Target sequence: MKKYIAYGSNLNDEFMRDMGHQGECLAIGAIRNSRIRFRGNGYLNLEIEVGEDEVPVAIWEIDTEVEKNIDIYERFPELYSKVDITVKTDDGLVEGFAYIMNEPASKVPAVPEKWYVDVVTKGYEFRHFDKHALNLALEEIGIIG

Starting binder sequence: MIIVEPEYQGEVGTYKIESSENLRYFLYMAFDRGYDTVTVTAIEDGKEYTADVSFRDGKFIFSSKSPEESREKVKKLVNAD

Predicted complex (target, then binder):
Amino acid sequence: MKKYIAYGSNLNDEFMRDMGHQGECLAIGAIRNSRIRFRGNGYLNLEIEVGEDEVPVAIWEIDTEVEKNIDIYERFPELYSKVDITVKTDDGLVEGFAYIMNEPASKVPAVPEKWYVDVVTKGYEFRHFDKHALNLALEEIGIIG
Amino acid sequence: MIIVEPEYQGEVGTYKIESSENLRYFLYMAFDRGYDTVTVTAIEDGKEYTADVSFRDGKFIFSSKSPEESREKVKKLVNAD
């Protein structure tokens, strides 16, 4: 079992069930010194950025079959890499991994489709996350002002 | 039940999609990530209806190599509201 850290569409229980995951997420938390931004073909990327910003995340305990499905979904290792990340939770620090876009897509700003913004927003609402991190990403690309 | 099976580097992912809305989202993400064709299977009353789906010019295309009944079942699911 590995700890997978989700910051985009996989905040939703439905999407993780689609991947073959049974049950609920292990925990929620935040990644310090980070931002999310819309990159590549209009999907979120997690970016380390020293400062006051944090990214809220869900932590999933996954088996090898679920990991294979997420790898294929993310087109690992061609489009995304797995990066070890420390998450701050109410019960302390948790180590896991996240999928982060490879260059050059990771450096290309992109406007997301409305359906994708809606999916991520529903995930934030379902998790009761403060939308600051998402709003900063949306403001940067001009969707909200 | 809806099963979606993209193939990447000789490995096949298996995704059990619960709704037509999530099926469309999965397909958009897959085709945006460069998948050419994705196999979709609808399971109704114990019968399997399998069609290969691709994406061109903003539209889902259902392979003529798949049986007509299967194409129509999968097409109906993809386009359902």
């Amino acid at each position: 079992m590995k700890k997978y850290i989700a910051y985009g569409s996989n905040l939703n229980d439905e999407f993780m069930r689609d991947m073959g995951h049974q049950g609920e997420c292990l925990a929620i938390g935040a990644i310090r010194n980070s931002r999310i931004r819309f990159r590549g073909n209009g999907y979120l990327n997690l970016e380390i950025e020293v400062g006051e910003d944090e990214v809220p995340v869900a932590i999933w305990e996954i088996d090898t079959e679920v990991e294979k499905n997420i790898d294929i979904y993310e087109r690992f290792p061609e489009l995304y890499s797995k990066v070890d990340i420390t998450v701050k939770t109410d019960d302390g620090l948790v180590e896991g991994f996240a999928y982060i876009m490879n260059e050059p897509a990771s450096k290309v700003p992109a406007v997301p489709e409305k359906w994708y913004v809606d999916v991520v927003t529903k995930g934030y609402e379902f998790r009761h996350f403060d939308k600051h991190a998402l709003n900063l990403a949306l403001e940067e690309i001009g969707i909200i002002g | 039940m809806i099963i979606v099976e993209p193939e990447y580097q000789g490995e096949v992912g298996t995704y059990k999609i619960e709704s037509s809305e999530n099926l469309r989202y999965f397909l958009y993400m897959a085709f945006d990530r460069g998948y050419d064709t994705v196999t979709v299977t609808a399971i109704e009353d114990g019968k399997e209806y399998t069609a290969d789906v691709s994406f061109r010019d903003g539209k889902f295309i259902f392979s003529s190599k798949s049986p007509e009944e299967s194409r129509e079942k999968v097409k109906k699911l993809v386009n359902a509201d």

The target was a gamma-glutamylcyclotransferase AIG2-like domain-containing protein from Helcococcus kunzii, and the binder an 81-residue minibinder. The site comprised the target's helical stretches at Glu14–Met19 and Lys68–Glu74, its Arg75–Leu79 loop, and nearby Asn41, Tyr43, Trp115 and Val119. The binder met it with its first two strands, first helix and adjoining loops. All structures and binding effects described here were computed, and none was measured. Each mutant was compared with the parent, the best design up to that point; every edit was to the binder.

The first mutant changed Tyr8 to His and Tyr15 to Trp. Tyr8, on strand 1, had touched target Arg75 and Glu78; Tyr15, on strand 2, had touched target Asp18, Met19, Asn69 and Tyr73. The mutant was predicted to be the stronger binder and became the parent. His8 added a hydrogen bond to the target's Phe76 backbone, while Trp15 reached target Ile72 but lost the backbone bond to Tyr73. Either the new bond or the broader ring might have helped.

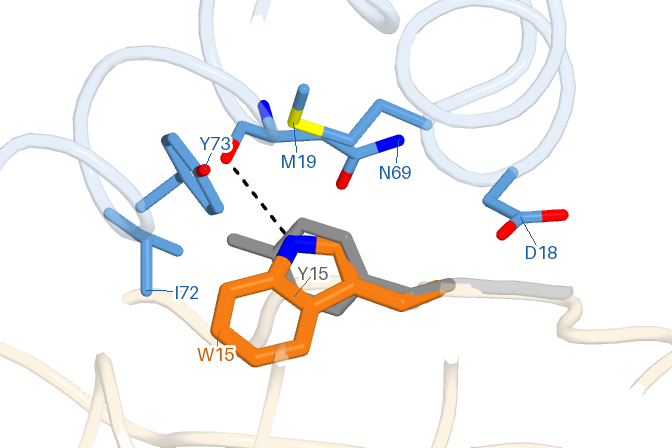
Tyr15 to Trp beside target Met19, Asn69, Ile72 and Tyr73, with the old side chain gray, the new one orange and target residues blue. The close-ups each come from a single predicted structure, whose polar contacts are dashed; the discussion ignores those that don't recur across predictions.

Pro6 to Leu altered a strand 1 residue that rested against target Ile72. Predicted recognition of the target was better, and the edit was kept. Leu6 retained the contact, and binder His8 now reached Ile72 too. Leucine probably covered this hydrophobic side chain more fully, and may have suited a strand better than proline.

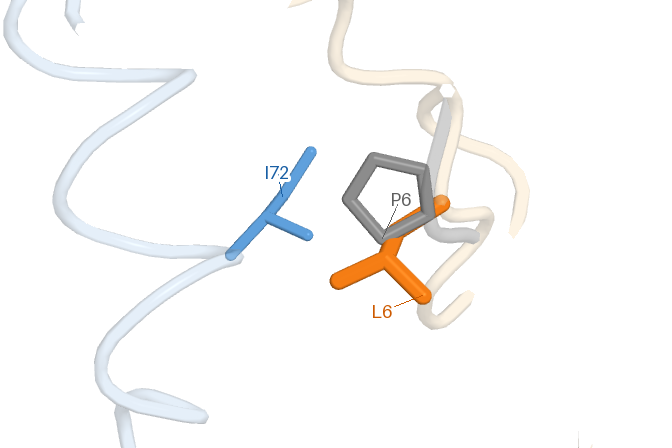
Pro6 to Leu beside target Ile72.

His8 to Glu came with Met29 to Trp. His8 had touched target Ile72, Arg75 and Glu78; Met29, on helix 1, had sat among target Tyr43, Tyr73, Trp115 and Tyr116. The models showed much looser binding, so the parent stayed. Glu8 formed a salt bridge with target Arg75 but lay near the like charge of Glu78, and Trp29 kept methionine's partners. Repulsion or crowding could have been responsible.

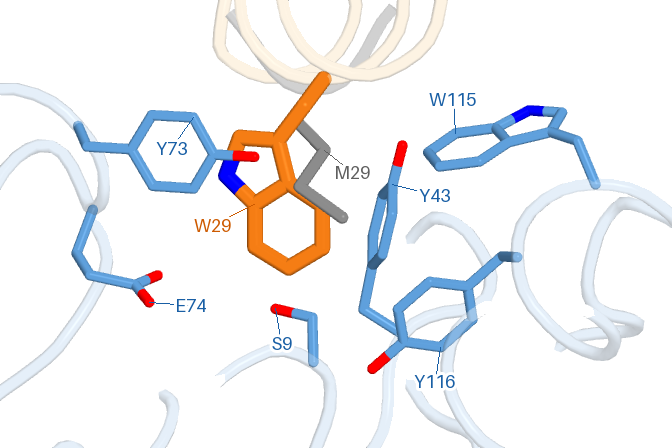
Met29 to Trp among target Tyr43, Tyr73, Trp115 and Tyr116.

The next mutant changed His8 to Tyr, beside target Ile72, Arg75 and Glu78, and Val12 to Ile, where the backbone bonded to target Lys68. It was predicted to bind about the same and was not kept. Both positions held their contacts, suggesting that either ring served at position 8 and that position 12 worked through its main chain.

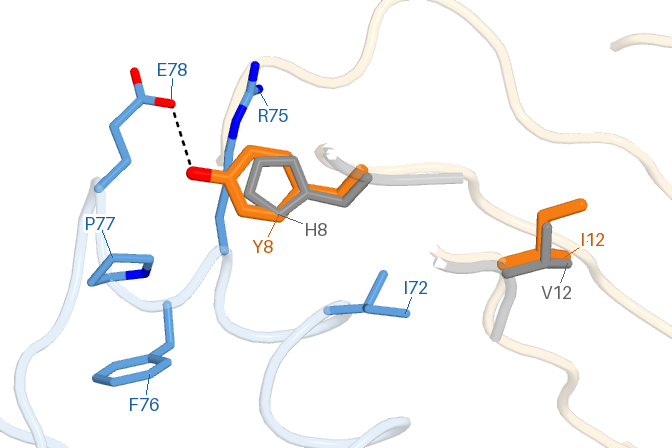
His8 to Tyr and Val12 to Ile, with target Ile72, Arg75 and Glu78.

Gly13 to His was paired with Glu18 to Lys. Gly13, on strand 2, had only grazed target Asn69 and Ile72; Glu18, in a loop, had formed a salt bridge with target Arg17 while lying near Glu14. The pair made a far poorer predicted binder and was dropped. His13 pressed against target Lys68 and Ile72, and binder Val12 lost its backbone bond to Lys68. Lys18 traded the salt bridge for a backbone bond to target Asp18. The added bulk at position 13 may have displaced the strand.

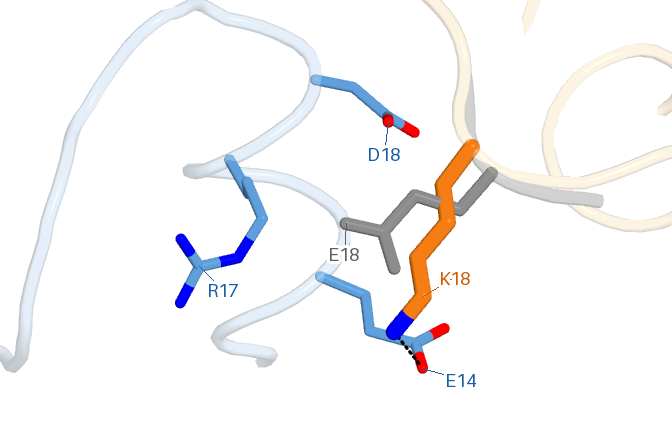
Glu18 to Lys near target Glu14, Arg17 and Asp18.

Asn22 to His and Tyr35 to Ala replaced a helix residue hydrogen-bonded to target Glu14 and a loop residue touching target Ile72 and Arg75. The modelled grip was about as tight as the parent's, and neither edit was retained. His22 added contacts with target Phe15 and Asp18, whereas Ala35 scarcely reached Arg75. A gain may have offset a loss, or neither mattered much.

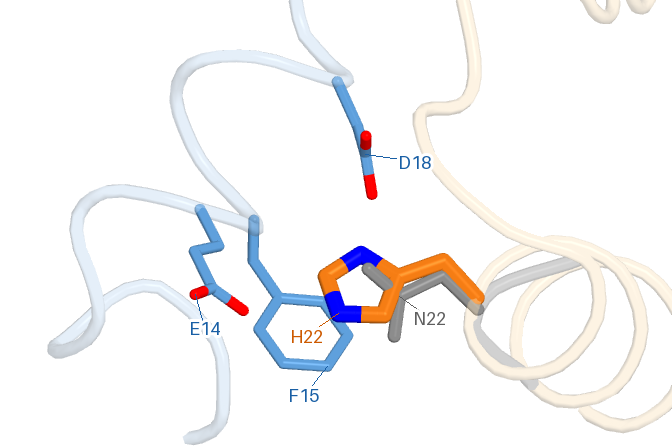
Asn22 to His beside target Glu14, Phe15 and Asp18.

Gln9 to His came with Tyr28 to Met. Gln9, in a loop, had hydrogen-bonded to target Glu78, and Tyr28, on helix 1, had leaned on target Trp115. The mutant was probably an equally good binder by prediction, so the parent stayed. Both replacements preserved those interactions, which suggested that the Trp115 contact did not require a ring.

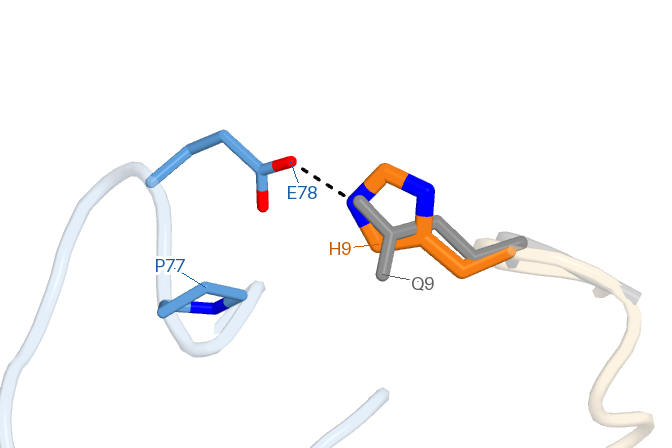
Gln9 to His beside target Pro77 and Glu78.

Trp15 to Tyr was combined with Glu18 to Ala. Trp15 had spanned target Asp18, Met19, Asn69, Ile72 and Tyr73, while Glu18 lay near target Arg17 and Glu14. Computed recognition improved, and this became the parent. Tyr15 hydrogen-bonded to the target backbone at Asn69 and Tyr73, and the backbones of Ala18 and binder Lys16 bonded to target Asp18. These bonds, or the removal of an acid near target Glu14, plausibly outweighed the lost salt bridge to Arg17.

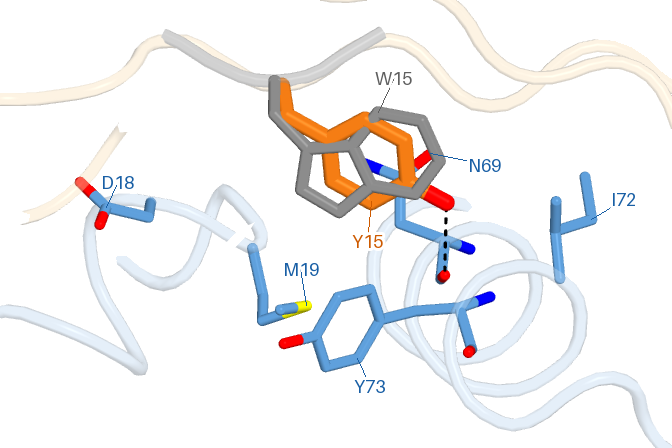
Trp15 to Tyr beside target Met19, Asn69, Ile72 and Tyr73.

Met29 to Lys and Arg33 to Asn both lay on helix 1. Met29 had occupied the target's aromatic cluster around Tyr43 and Tyr73; Arg33 had formed a salt bridge with target Glu74 and touched Arg75 and Leu79. Tighter binding was predicted, and both edits were carried forward. Lys29 took over the salt bridge while still lying against Tyr43 and Tyr73, and Asn33 bonded to the target's Tyr73 backbone. The edits may have cooperated, supplying the charge from a better position and freeing position 33 to fit the target's loop.

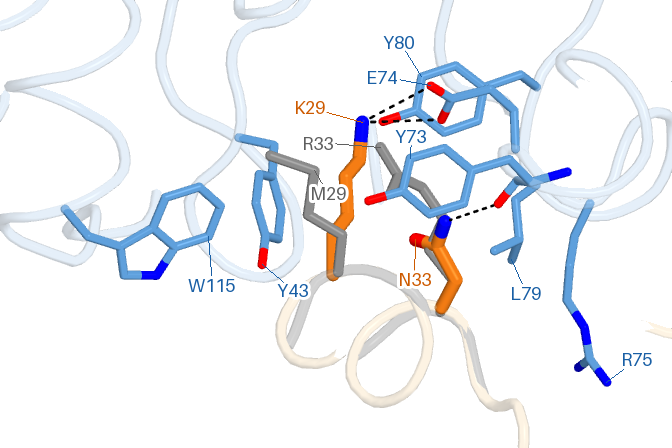
Arg33 to Asn and Met29 to Lys, with target Tyr43, Tyr73, Glu74 and Arg75.

Ala18 to Gly came with Asp32 to Tyr. Ala18 had made a backbone bond to target Asp18, and Asp32, on helix 1, had hydrogen-bonded to target Asn41 and Tyr43. The mutant was expected to bind worse and was dropped. Gly18 kept its bond, while Tyr32 exchanged the hydrogen bond to Tyr43 for one to target Glu113. Losing the compact acid, or loosening the loop with glycine, might have been the cost.

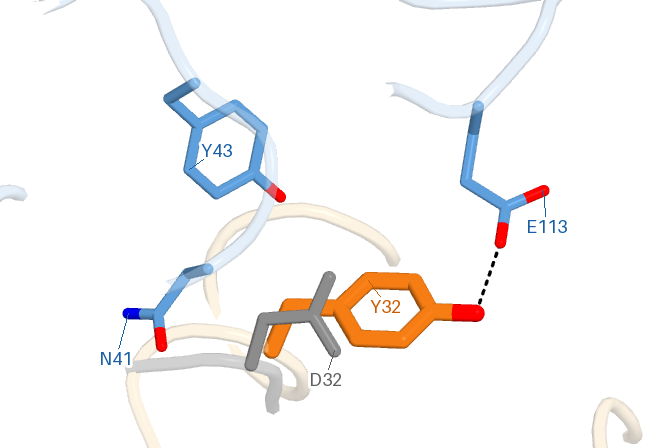
Asp32 to Tyr near target Asn41, Tyr43 and Glu113.

His8 to Asn and Tyr15 to Leu replaced rings lying against target Ile72 and Arg75, and against target Met19, Asn69 and Tyr73, respectively. They made the binder much poorer in the models, and the parent stayed. Asn8 retained only the hydrogen bond to target Glu78, and Leu15 lost both the Tyr73 contact and the bonds to the target backbone. One or both positions probably needed a broad ring bearing a polar group.

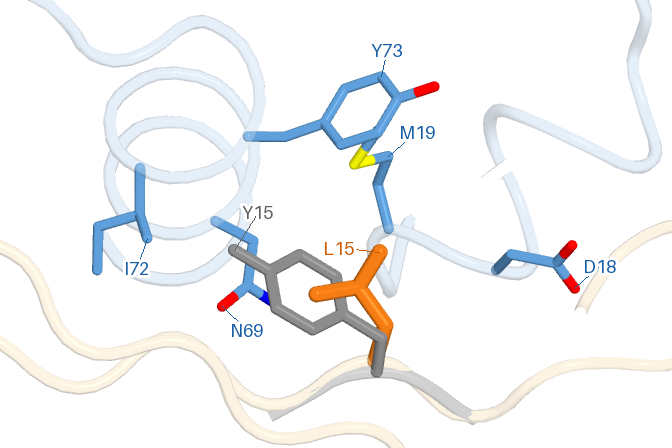
Tyr15 to Leu beside target Asp18, Met19, Asn69 and Tyr73.

Gly34 to Asp altered a loop residue whose backbone bonded to target Arg75. The modelled grip was about as tight as before, and the edit was not kept. Asp34 preserved the bond and leaned on Arg75, but binder Asn33 and Tyr35 stopped resting against it. One contact seemed simply to replace others.

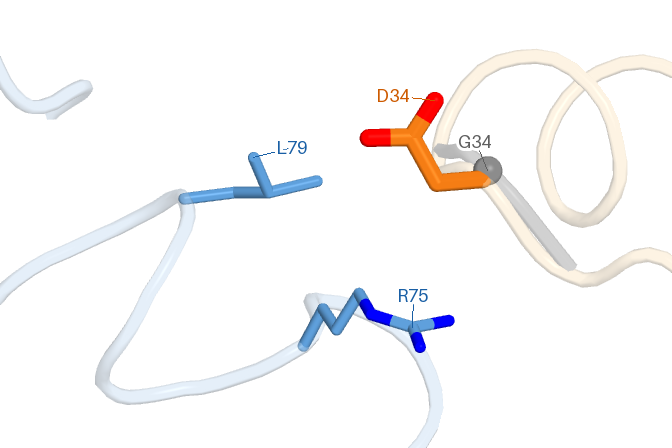
Gly34 to Asp near target Arg75 and Leu79.

Lys29 to Ile was paired with Tyr35 to Lys. Lys29 had held the salt bridge to target Glu74, and Tyr35 had touched target Ile72 and Arg75. This was predicted to be the weaker binder and was dropped. Ile29 reached target Trp115 but could not pair with Glu74, and Lys35 found no stable partner. Since an earlier mutant had tolerated Ala35, the lost salt bridge was the likelier cause, although a lysine near target Arg75 might also have hurt.

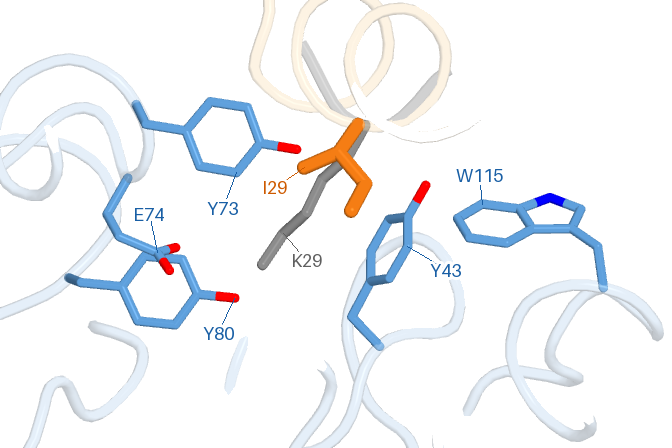
Lys29 to Ile among target Tyr43, Tyr73, Glu74 and Trp115.

Ala30 to Arg and Asp32 to Gln changed helix residues that had, respectively, just brushed target Tyr73 and bonded to target Asn41 and Tyr43. Predicted recognition was far poorer, so the parent stayed. Arg30 hydrogen-bonded to Tyr73 and Gln32 kept aspartate's hydrogen bonds, but binder Leu6, Glu11 and Phe26 lost contacts with target Tyr73, Ile72 and Met19, respectively. Arginine may have wedged the surfaces apart, though the lost charge at position 32 could have contributed.

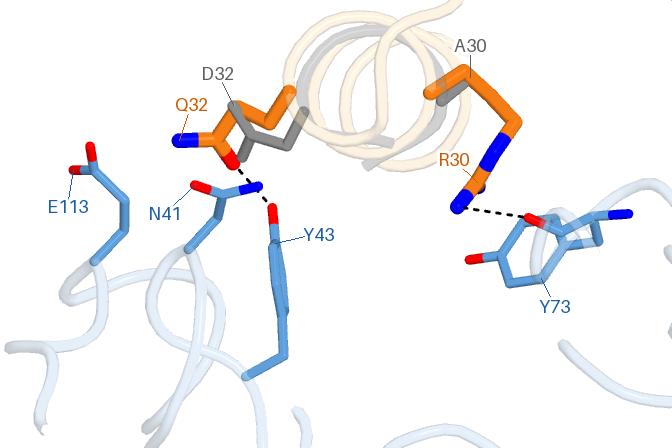
Asp32 to Gln and Ala30 to Arg, with target Asn41, Tyr43 and Tyr73.

Ala18 to Lys was tried alone, at the loop position whose backbone bonded to target Asp18. Computed binding held steady, and the edit was not kept. Lys18 hardly reached Asp18, and binder Asn22 lost its bond to that residue. This tolerance, although in a different parent, pointed to Gly13 to His as the likely cause of the earlier loss alongside Lys18.

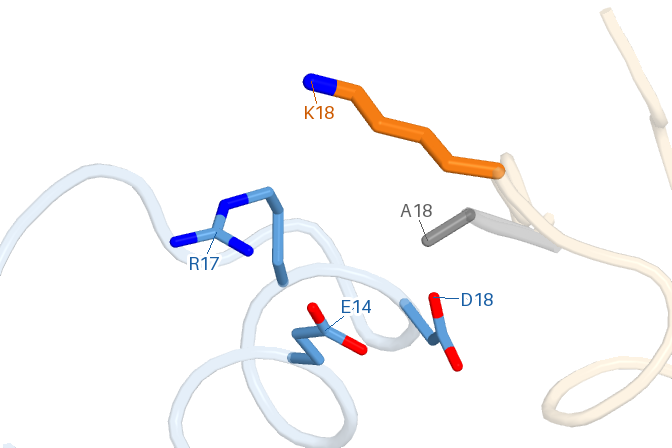
Ala18 to Lys near target Glu14, Arg17 and Asp18.

Leu6 to Val came with Tyr25 to Met. Leu6 had covered target Ile72 and Tyr73, and Tyr25, on helix 1, had lain against target Phe15, Trp115 and Val119. The mutant was expected to bind about the same, and the parent stayed. Val6 reached only Ile72, while Met25 kept tyrosine's partners. Both sites apparently accepted more than one hydrophobic shape.

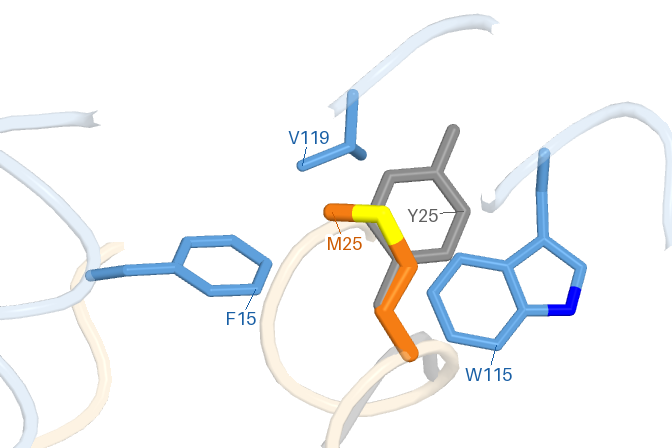
Tyr25 to Met against target Phe15, Trp115 and Val119.

Lys16 to Tyr and Asn22 to Arg replaced a strand residue that skimmed target Arg17 and Asp18 and a helix residue hydrogen-bonded to target Glu14 and Asp18. The result was an equivalent predicted binder, which was not kept. Tyr16 remained peripheral, and Arg22 formed salt bridges with both acids. These were perhaps worth no more than asparagine's hydrogen bonds, since charged groups are costly to strip of water.

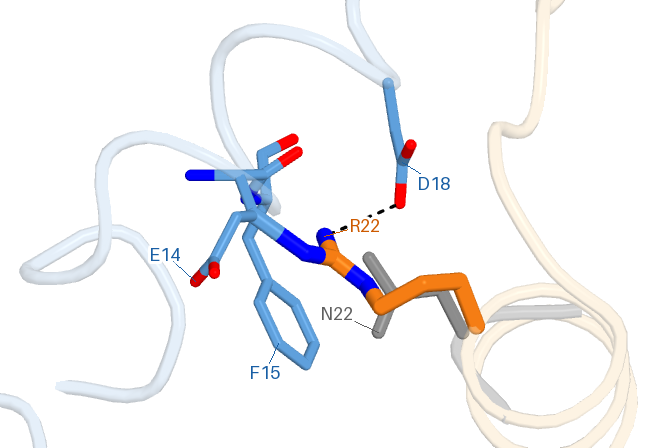
Asn22 to Arg beside target Glu14, Phe15 and Asp18.

Gln9 to Ser was paired with Thr14 to Asp. Gln9 had hydrogen-bonded to target Glu78, and the backbone of Thr14, on strand 2, to target Asn69. The modelled grip stayed about as tight, and neither edit was retained. Ser9 fell short of bonding to Glu78, suggesting that this bond was dispensable, while Asp14 preserved the main-chain link.

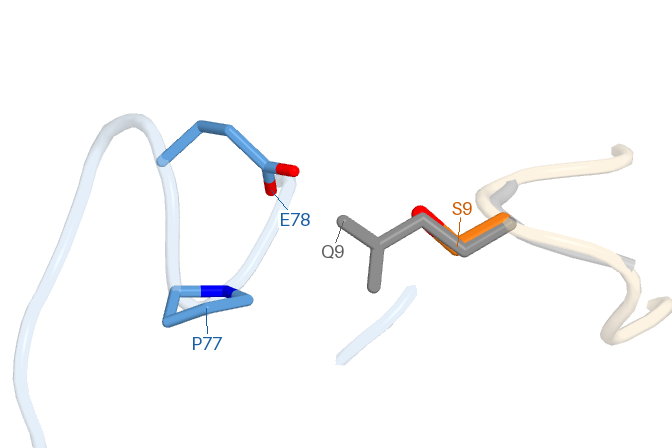
Gln9 to Ser near target Pro77 and Glu78.

Ala18 to Ser added a hydroxyl where the backbone bonded to target Asp18. The mutant was predicted to be an equally good binder, and the parent stayed. Ser18 gained a hydrogen bond to Asp18 as binder Asn22 lost its own, probably an even exchange.

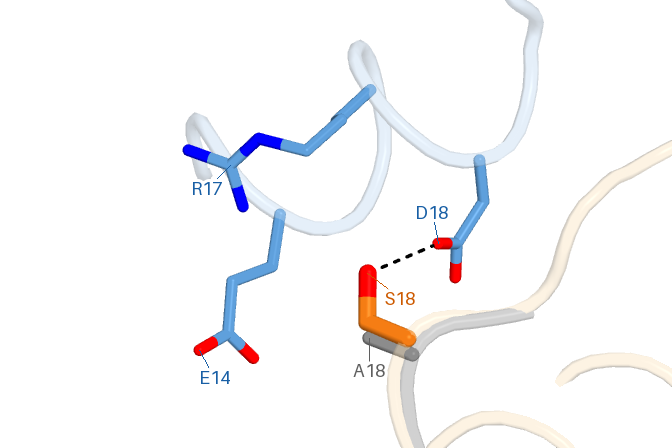
Ala18 to Ser near target Glu14, Arg17 and Asp18.

The best design overall carried Pro6 to Leu, Tyr8 to His, Glu18 to Ala, Met29 to Lys and Arg33 to Asn, with Tyr15 restored. It was predicted to bind far better than the start, with a confidently modelled interface.

Final binder sequence: MIIVELEHQGEVGTYKIASSENLRYFLYKAFDNGYDTVTVTAIEDGKEYTADVSFRDGKFIFSSKSPEESREKVKKLVNAD

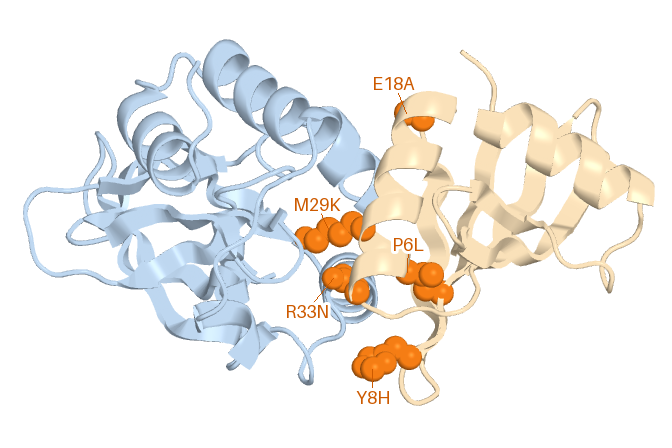
The final complex, with the target pale blue, the binder pale orange and side chains that differ from the start as orange spheres.

The predictions favored a binder that covered target Ile72 and Tyr73, using an aliphatic residue at binder position 6, histidine or tyrosine at 8, tyrosine or tryptophan at 15, and the unvaried Phe26. Hydrophobic side chains at binder positions 25 and 28 suited the target's Trp115 patch. Lys29 with Asn33 was the preferred way to meet target Glu74 and the adjoining backbone, with Asp32 beside target Asn41 and Tyr43. Binder position 22 accepted several hydrogen-bond donors facing target Glu14 and Asp18, position 18 accepted alanine, serine or lysine, and positions 12, 14 and 34 bonded through their backbones.

The predictions weighed against bulk at binder positions 13 and 30, non-aromatic residues at 8 and 15, tryptophan or isoleucine at 29, and replacing Asp32. Each of these cautions came from paired edits and so remained an inference. Extra contacts alone often brought no predicted gain, especially when they displaced existing ones.